The target was an ArsR family transcriptional regulator from Syntrophoarchaeum.

Target sequence: MAEEKREYYGCPSKAFTDSDFEKYDQFIEKYENPEEGNRAYNKKYLMILANSTRKQVLRQLLSGPKTIDDIASNIGIKRDEVKFHLHIADFLLKPANERKEGYFELNKIGEQIVKTLAEK

Starting nanobody, numbered sequentially along the chain: QVQLVESGGGLVRTGGSLRLSCAASGSGVGLFIVKWYRQAPGLQREWIATIFLGSDNEYASSVEGRFTGSRENEETVYLYLNNLEPEDTAVYYCEVFLPGTFRFYWGQGTQVTVSS

All structures were computed, and each effect reflects a model's assessment of the predicted interface, not a measurement.

## Round 1

Leu31→Ile/Glu58→Ile/Pro99→Arg, one change in each binding loop (CDR), was predicted to be very harmful. Binder Glu58 had formed salt bridges with target Arg59 and Lys120, Pro99 had rested against target Tyr41 and Tyr45, and Leu31 had grazed target Leu46. The variant could not be placed reliably. Losing the charge pairing or crowding the tyrosines may have been responsible. The starting design remained the current lead.

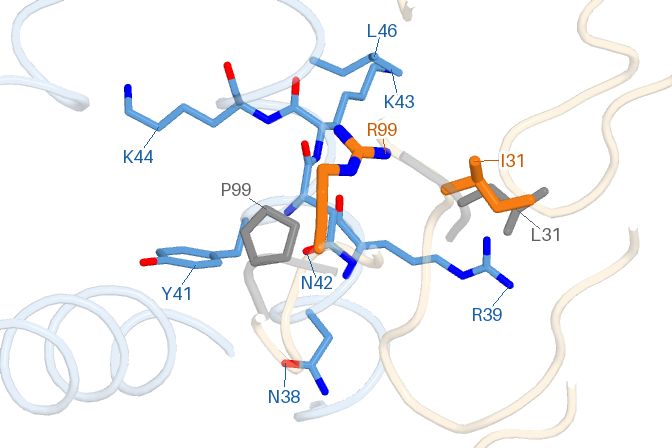
Pro99→Arg and Leu31→Ile overlaid on the earlier pose near target Tyr41, Asn42 and Leu46, with old side chains gray, new ones orange and target residues blue. Throughout, dashed lines are the polar contacts of just the one model drawn; the description keeps to bonds found in a majority of the models.

## Round 2

Val34→Ala/Pro99→Leu/Gly100→Leu was predicted to be strongly harmful and left the binding mode uncertain. Binder Val34 in CDR1 had made no lasting contact. In CDR3, Pro99 had leaned on target Tyr41 and Tyr45, while Gly100 had skimmed target Tyr24, Tyr41 and Asn42. Proline restricts the backbone, so its removal may have loosened the loop, although no change was isolated.

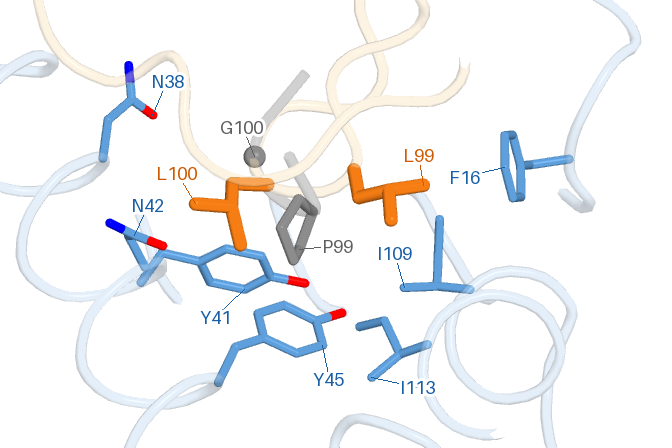
Gly100→Leu and Pro99→Leu beside target Asn38, Tyr41, Asn42 and Tyr45.

## Round 3

For Gly30→Asn/Leu31→Ser/Phe52→Tyr, the predicted effect was very harmful. In CDR1, the Gly30 backbone had hydrogen-bonded to target Asn42, and Leu31 had lightly touched target Leu46. Phe52 in CDR2 had lain against target Lys55 and Leu117. No dependable complex emerged. Each change added polarity, which may have suited these partly nonpolar surroundings poorly.

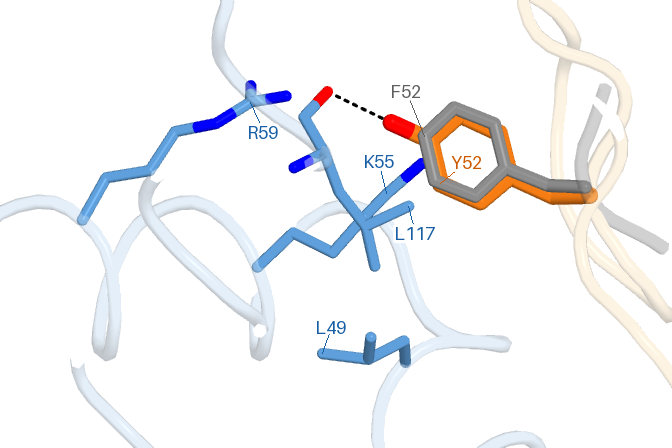
Phe52→Tyr with target Leu49, Lys55, Arg59 and Leu117.

## Round 4

Gly28→Leu/Leu98→Val/Phe104→Leu came out as highly harmful in the prediction. Gly28 in CDR1 had brushed target Glu35 and Arg39. In CDR3, Leu98 had just reached target Asn42, and Phe104 had packed against target Gln112. These modest contacts did not explain so large a loss, and the variant's position was too uncertain to interpret.

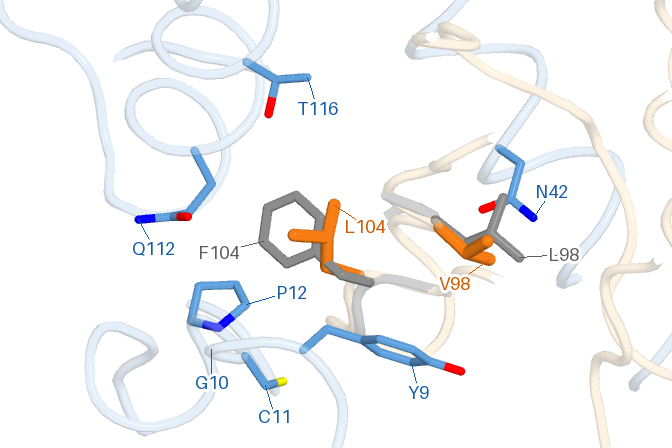
Phe104→Leu and Leu98→Val near target Tyr9, Asn42 and Gln112.

## Round 5

Asp56→Pro/Phe97→Ile was predicted to be severely harmful, with no convincing placement. Asp56 in CDR2 had made a salt bridge to target Lys55, and Phe97 in CDR3 had sat against target Phe16, Gln112 and Ile113. Proline removed the charge, and isoleucine replaced a flat ring with a shorter, branched group. Either could have caused the decline.

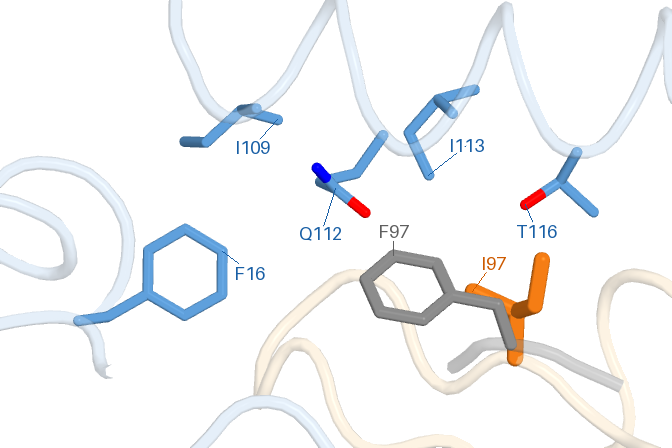
Phe97→Ile among target Phe16, Gln112 and Ile113.

## Round 6

Together, Ser27→Asn/Gly30→Asn/Gly100→Lys were predicted to be very harmful. Binder Ser27 had contacted target Glu35, Gly30 had bonded through its backbone to target Asn42, and Gly100 had lain close to target Tyr24, Tyr41 and Asn42. The new contacts could not be established. Side chains at the former glycines may have caused crowding or altered the loops.

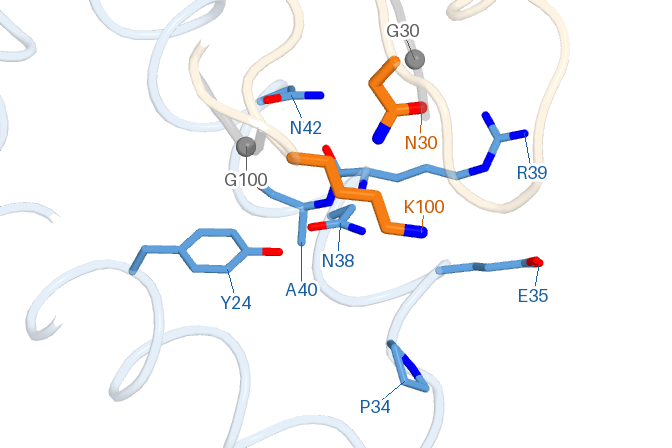
Gly100→Lys and Gly30→Asn superimposed on the earlier pose, near target Tyr24, Asn38 and Asn42.

## Round 7

The prediction marked Ser27→Thr/Leu53→Pro/Leu98→Thr as strongly harmful and gave no trustworthy arrangement. Leu53 in CDR2 had met target Leu46, binder Ser27 had met target Glu35, and binder Leu98 had grazed target Asn42. Proline may have shortened the hydrophobic reach of CDR2 or distorted it, but the threonines could also have contributed.

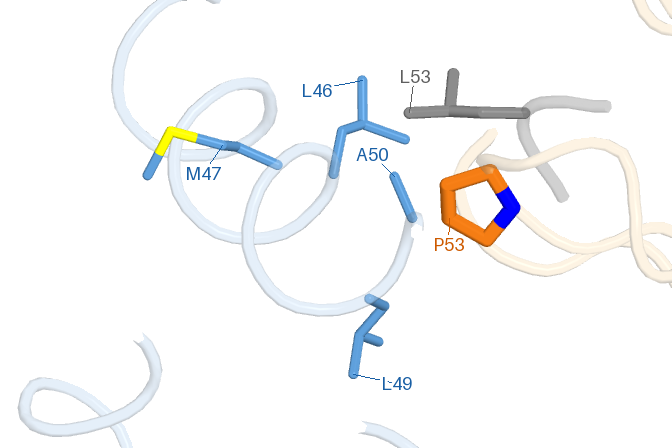
Leu53→Pro facing target Leu46, Met47, Leu49 and Ala50.

## Round 8

Gly30→Asn/Phe52→Gln/Phe97→Tyr was predicted to be highly harmful. The binder glycine that had bonded to target Asn42 gained a side chain. Polar groups also appeared where binder Phe52 had covered target Lys55 and Leu117, and where Phe97 had met target Phe16, Gln112 and Ile113. Burying them may have been costly, though there was no reliable structure to check.

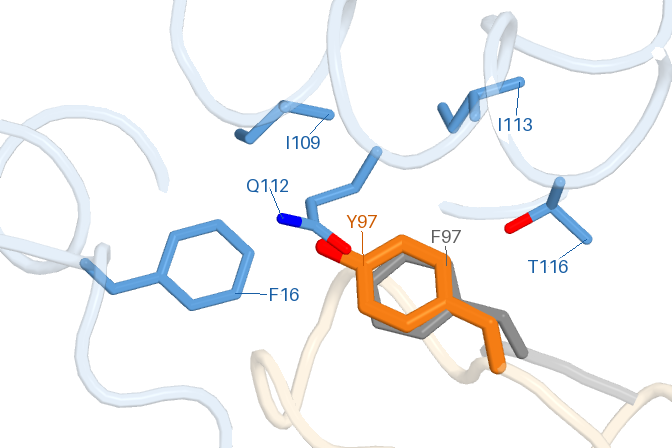
Phe97→Tyr next to target Phe16, Ile109, Gln112 and Ile113.

## Round 9

On its own, Phe97→Tyr was predicted to be harmful. It added only a hydroxyl to the CDR3 ring that had packed against target Phe16, Gln112 and Ile113, yet the binder lost its well-defined placement. This suggested that the site had little room for the hydroxyl, or no partner to compensate for the water it would shed.

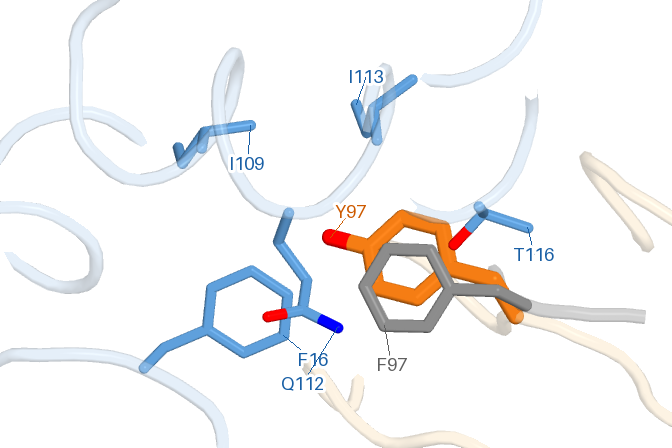
Phe97→Tyr with target Phe16, Gln112, Ile113 and Thr116.

## Round 10

Leu53→Arg, a single change in CDR2, was predicted to be very harmful. The leucine had made a hydrophobic contact with target Leu46, whereas the arginine variant found no clear position. A long, positive side chain probably matched this nonpolar patch badly, particularly with target Lys43 nearby.

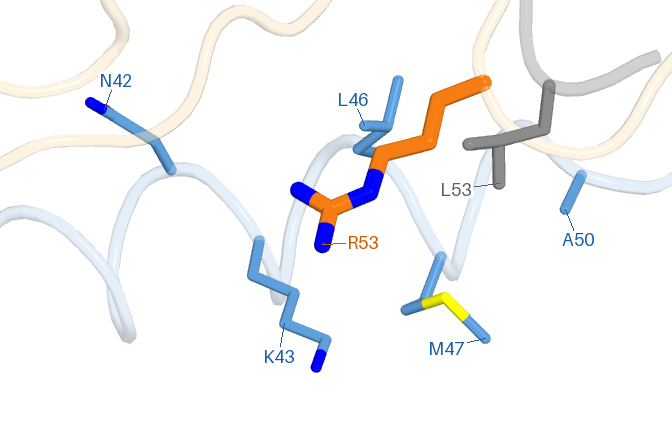
Leu53→Arg laid over the earlier pose, beside target Lys43, Leu46 and Met47.

## Round 11

In CDR1, Phe32→Ile/Lys35→Phe was predicted to be severely harmful. Binder Phe32 had nestled among target Tyr45, Leu46, Leu49 and Ile113, and binder Lys35 had hydrogen-bonded to the backbone of target Thr116 and Glu119. Isoleucine offered less surface and phenylalanine could not donate those bonds, so either may explain why no credible complex formed.

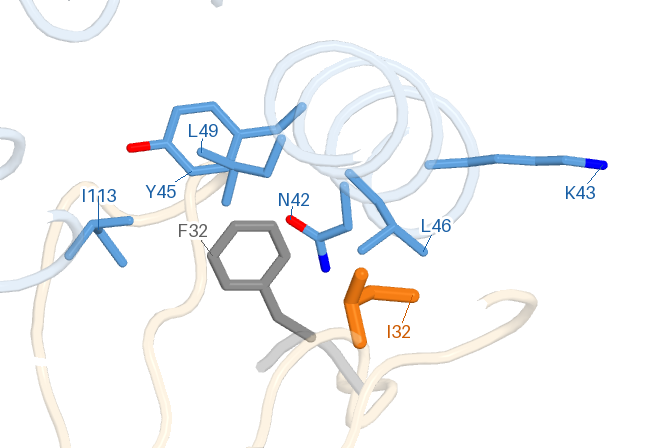
Phe32→Ile among target Tyr45, Leu46, Leu49 and Ile113.

## Round 12

Gly100→Val, a single change in CDR3, was predicted to be helpful. Where glycine had only skimmed target Tyr24, Tyr41 and Asn42, valine packed against target Tyr9, Asn38 and Tyr41. Binder Pro99 gave up its own contact with that Tyr41. A compact hydrophobic group apparently filled space that glycine had left empty. The earlier leucine and lysine had come with other changes, so they set no firm size limit. This variant became the current lead.

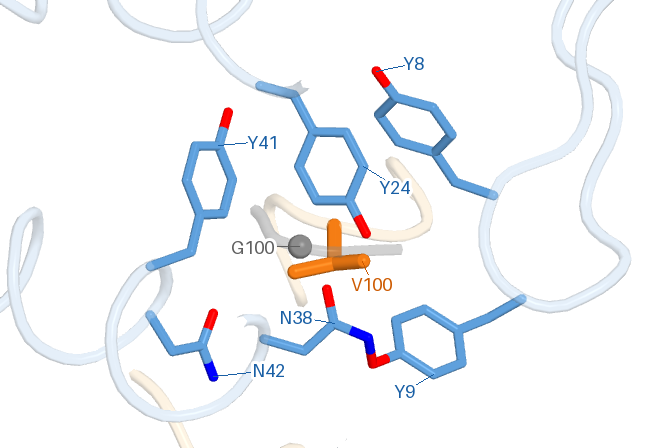
Gly100→Val surrounded by target Tyr9, Tyr24, Asn38, Tyr41 and Asn42.

## Round 13

Against the current lead, Gly28→Asp/Pro99→Trp/Val100→Met was predicted to be very harmful. Binder Gly28 had made a backbone hydrogen bond with target Arg39, Pro99 had touched target Tyr45 and Ile113, and Val100 had fitted against target Tyr9, Asn38 and Tyr41. The pose became uncertain. The larger CDR3 residues may have overfilled their sites, or target Glu35 may have repelled the aspartate.

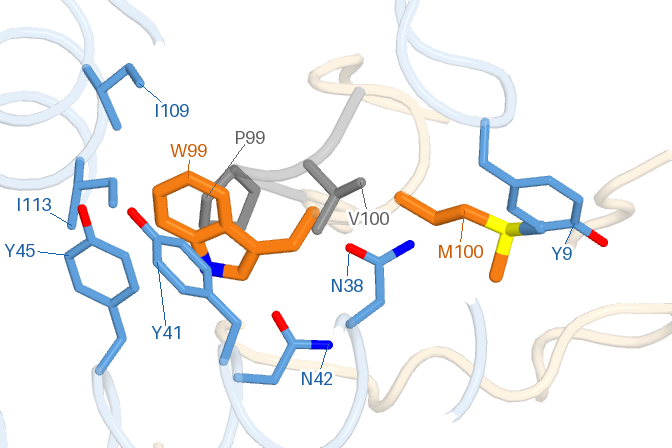
Pro99→Trp and Val100→Met near target Tyr9, Tyr41, Tyr45 and Ile113.

## Round 14

The combination Glu58→Asn/Phe102→Tyr/Arg103→Ile had a strongly harmful predicted effect, with no settled binding mode. Binder Glu58 had paired with target Arg59. In CDR3, Phe102 had lain against target Ala15, Phe16, Lys108, Ile109 and Gln112, while Arg103 had brushed target Gly10 and Pro12. The lost salt bridge and a hydroxyl on a well-enclosed ring were both plausible causes.

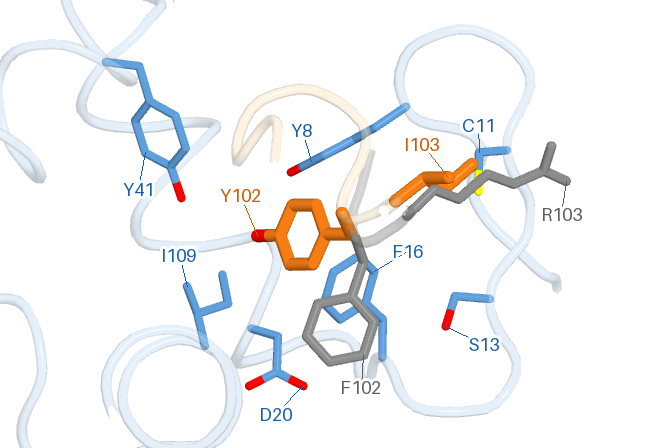
Phe102→Tyr and Arg103→Ile overlaid on the earlier pose, with target Cys11, Ser13, Phe16 and Ile109.

## Round 15

The pair Ile33→Leu/Phe52→Met was predicted to be helpful. In CDR1, Leu33 kept isoleucine's contact with target Leu117 and also reached target Leu46 and Leu49. In CDR2, Met52 stayed on target Leu117 but left target Lys55, against which binder Asp56 also stopped packing. Binder Val100 gained a backbone hydrogen bond with target Asn42. Reshaping the side chains while keeping them nonpolar may have improved the fit, though neither could be credited alone. Both joined Val100 in the current lead.

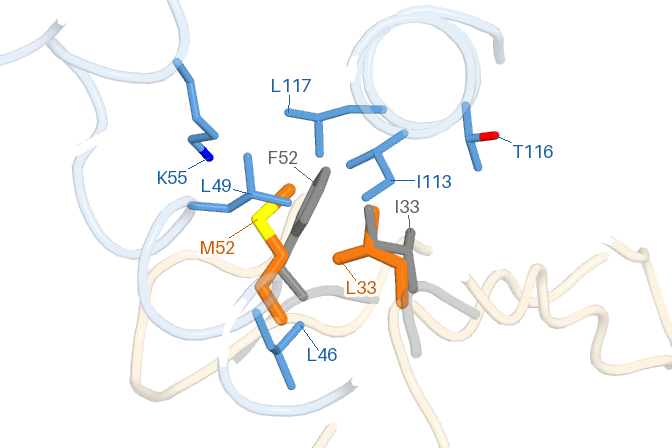
Ile33→Leu and Phe52→Met beside target Leu46, Leu49, Lys55 and Leu117.

## Round 16

Phe97→Pro was predicted to be highly harmful. The CDR3 ring had rested on target Gln112 and Ile113, but the binder shifted and proline met target Leu46 and Leu117 instead. Binder Phe32 moved from target Tyr45 and Leu49 to Arg39 and Lys43, and binder Val29 lost target Tyr9. The ring at position 97 seemed to help hold the whole interface in register.

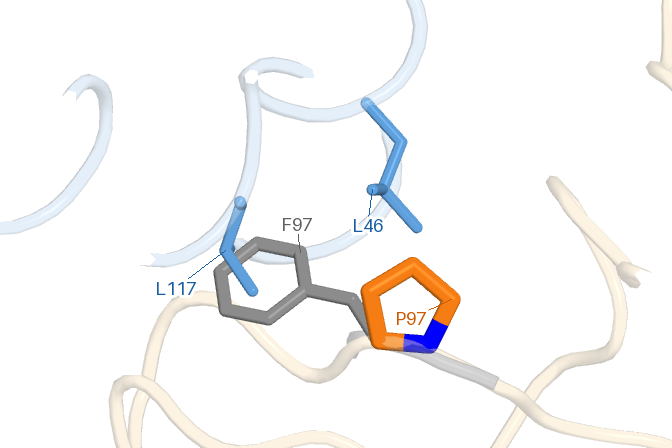
Phe97→Pro near target Leu46 and Leu117, with the old binder laid onto the new pose.

## Round 17

Gly28→Lys/Asp56→Glu/Phe104→Gln was predicted to be very helpful. At binder position 28, backbone hydrogen bonding switched from target Arg39 to target Tyr9 and Glu35. Binder Glu56 and Gln104 made no persistent contacts, giving up a salt bridge to target Lys55 and packing against target Gln112, respectively. Binder Phe32 moved from target Tyr45, Leu49 and Ile113 to Asn42, Lys43 and Met47. Better seating of CDR1 may have outweighed the losses, but the changes were not separated. All three were carried into the current lead.

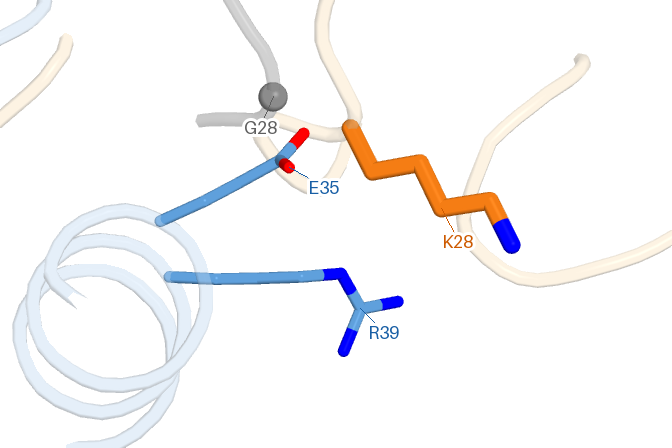
Gly28→Lys with target Glu35 and Arg39.

## Round 18

In CDR3, Phe97→Tyr/Thr101→Val was predicted to be strongly harmful. Tyr97 kept the contacts with target Gln112 and Ile113 and added Thr116, against which binder Lys35 stopped packing. Thr101 had shared a backbone-to-backbone hydrogen bond with target Ser13; Val101 only grazed that loop, and the bond passed to binder Val100. These exchanges did not clearly explain the size of the loss, although tyrosine had already been unfavorable alone.

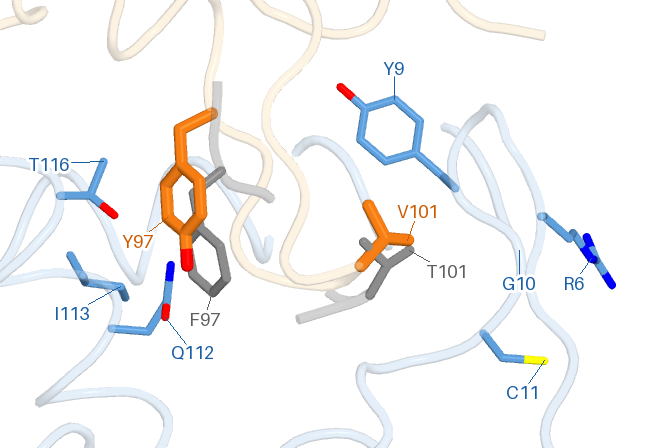
Phe97→Tyr and Thr101→Val near target Tyr9, Cys11, Gln112 and Thr116.

## Round 19

For Phe97→Arg, the predicted outcome was very harmful. Arginine abandoned target Gln112 and Ile113 for a salt bridge with target Glu119, and the binder moved. Packing was lost between binder Phe32 and target Met47, binder Leu33 and target Leu117, and binder Lys35 and target Thr116. The new charge pair apparently could not replace the ring's fit.

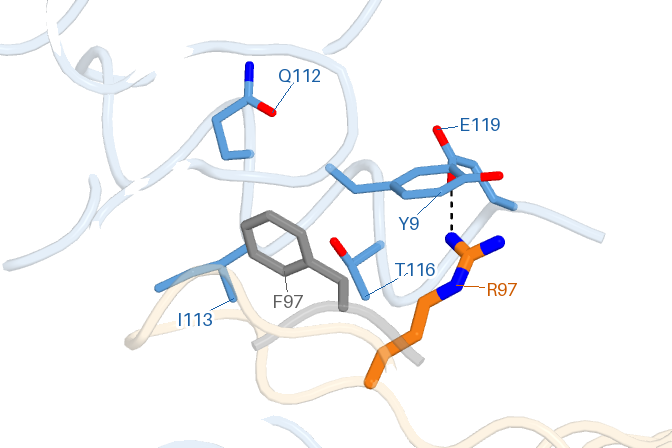
Phe97→Arg beside target Gln112, Ile113, Thr116 and Glu119.

## Overall result

The best design came from round 17 and was predicted to be far better than the start. It carried Gly28→Lys/Ile33→Leu/Phe52→Met/Asp56→Glu/Gly100→Val/Phe104→Gln.

Final sequence: QVQLVESGGGLVRTGGSLRLSCAASGSKVGLFLVKWYRQAPGLQREWIATIMLGSENEYASSVEGRFTGSRENEETVYLYLNNLEPEDTAVYYCEVFLPVTFRQYWGQGTQVTVSS

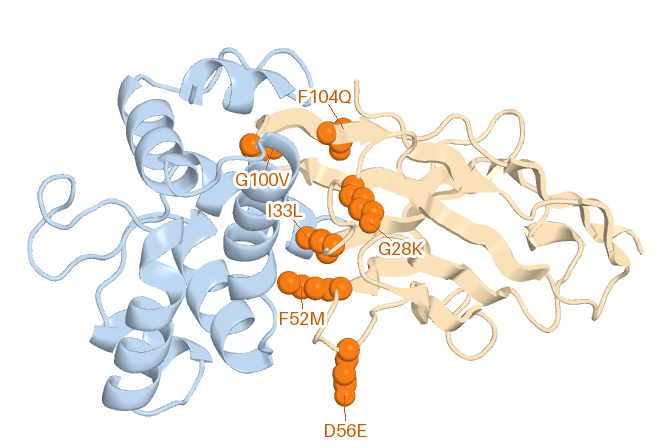
The whole final complex, with the target pale blue, the binder pale orange and side chains that differ from the start as orange spheres.

## What the target wants from a binder

The predictions favored a largely hydrophobic CDR3. Binder Phe97 lay against target Gln112 and Ile113, Pro99 and a compact Val100 lay around target Tyr41 and Asn42, and Phe102 met target Phe16 and Ile109. Nonpolar side chains at binder positions 32, 33, 52 and 53 covered the helical patch around target Leu46, Met47, Leu49 and Leu117. Single changes supported binder Phe97, Val100 and Leu53, while the other preferences rested on combined changes and modelled contacts.

Polar contacts surrounded this core in the favored design. Binder Lys28 bonded with target Tyr9 and Glu35, binder Lys35 with the backbone of target Thr116 and Glu119, and the binder Thr101 backbone with target Ser13. Acidic residues met the target's basic ones, with binder Glu58 at target Lys120 and framework Glu74 and Glu75 around target Arg39 and Lys43. Binder positions 56 and 104 needed no steady contact.

The predictions argued most directly against tyrosine, proline or arginine at binder position 97 and arginine at 53. Replacing binder Gly30 or Pro99 was also disfavored every time, though only ever in combination. Overall, they favored modest hydrophobic adjustments in the core, with charges kept at its rim.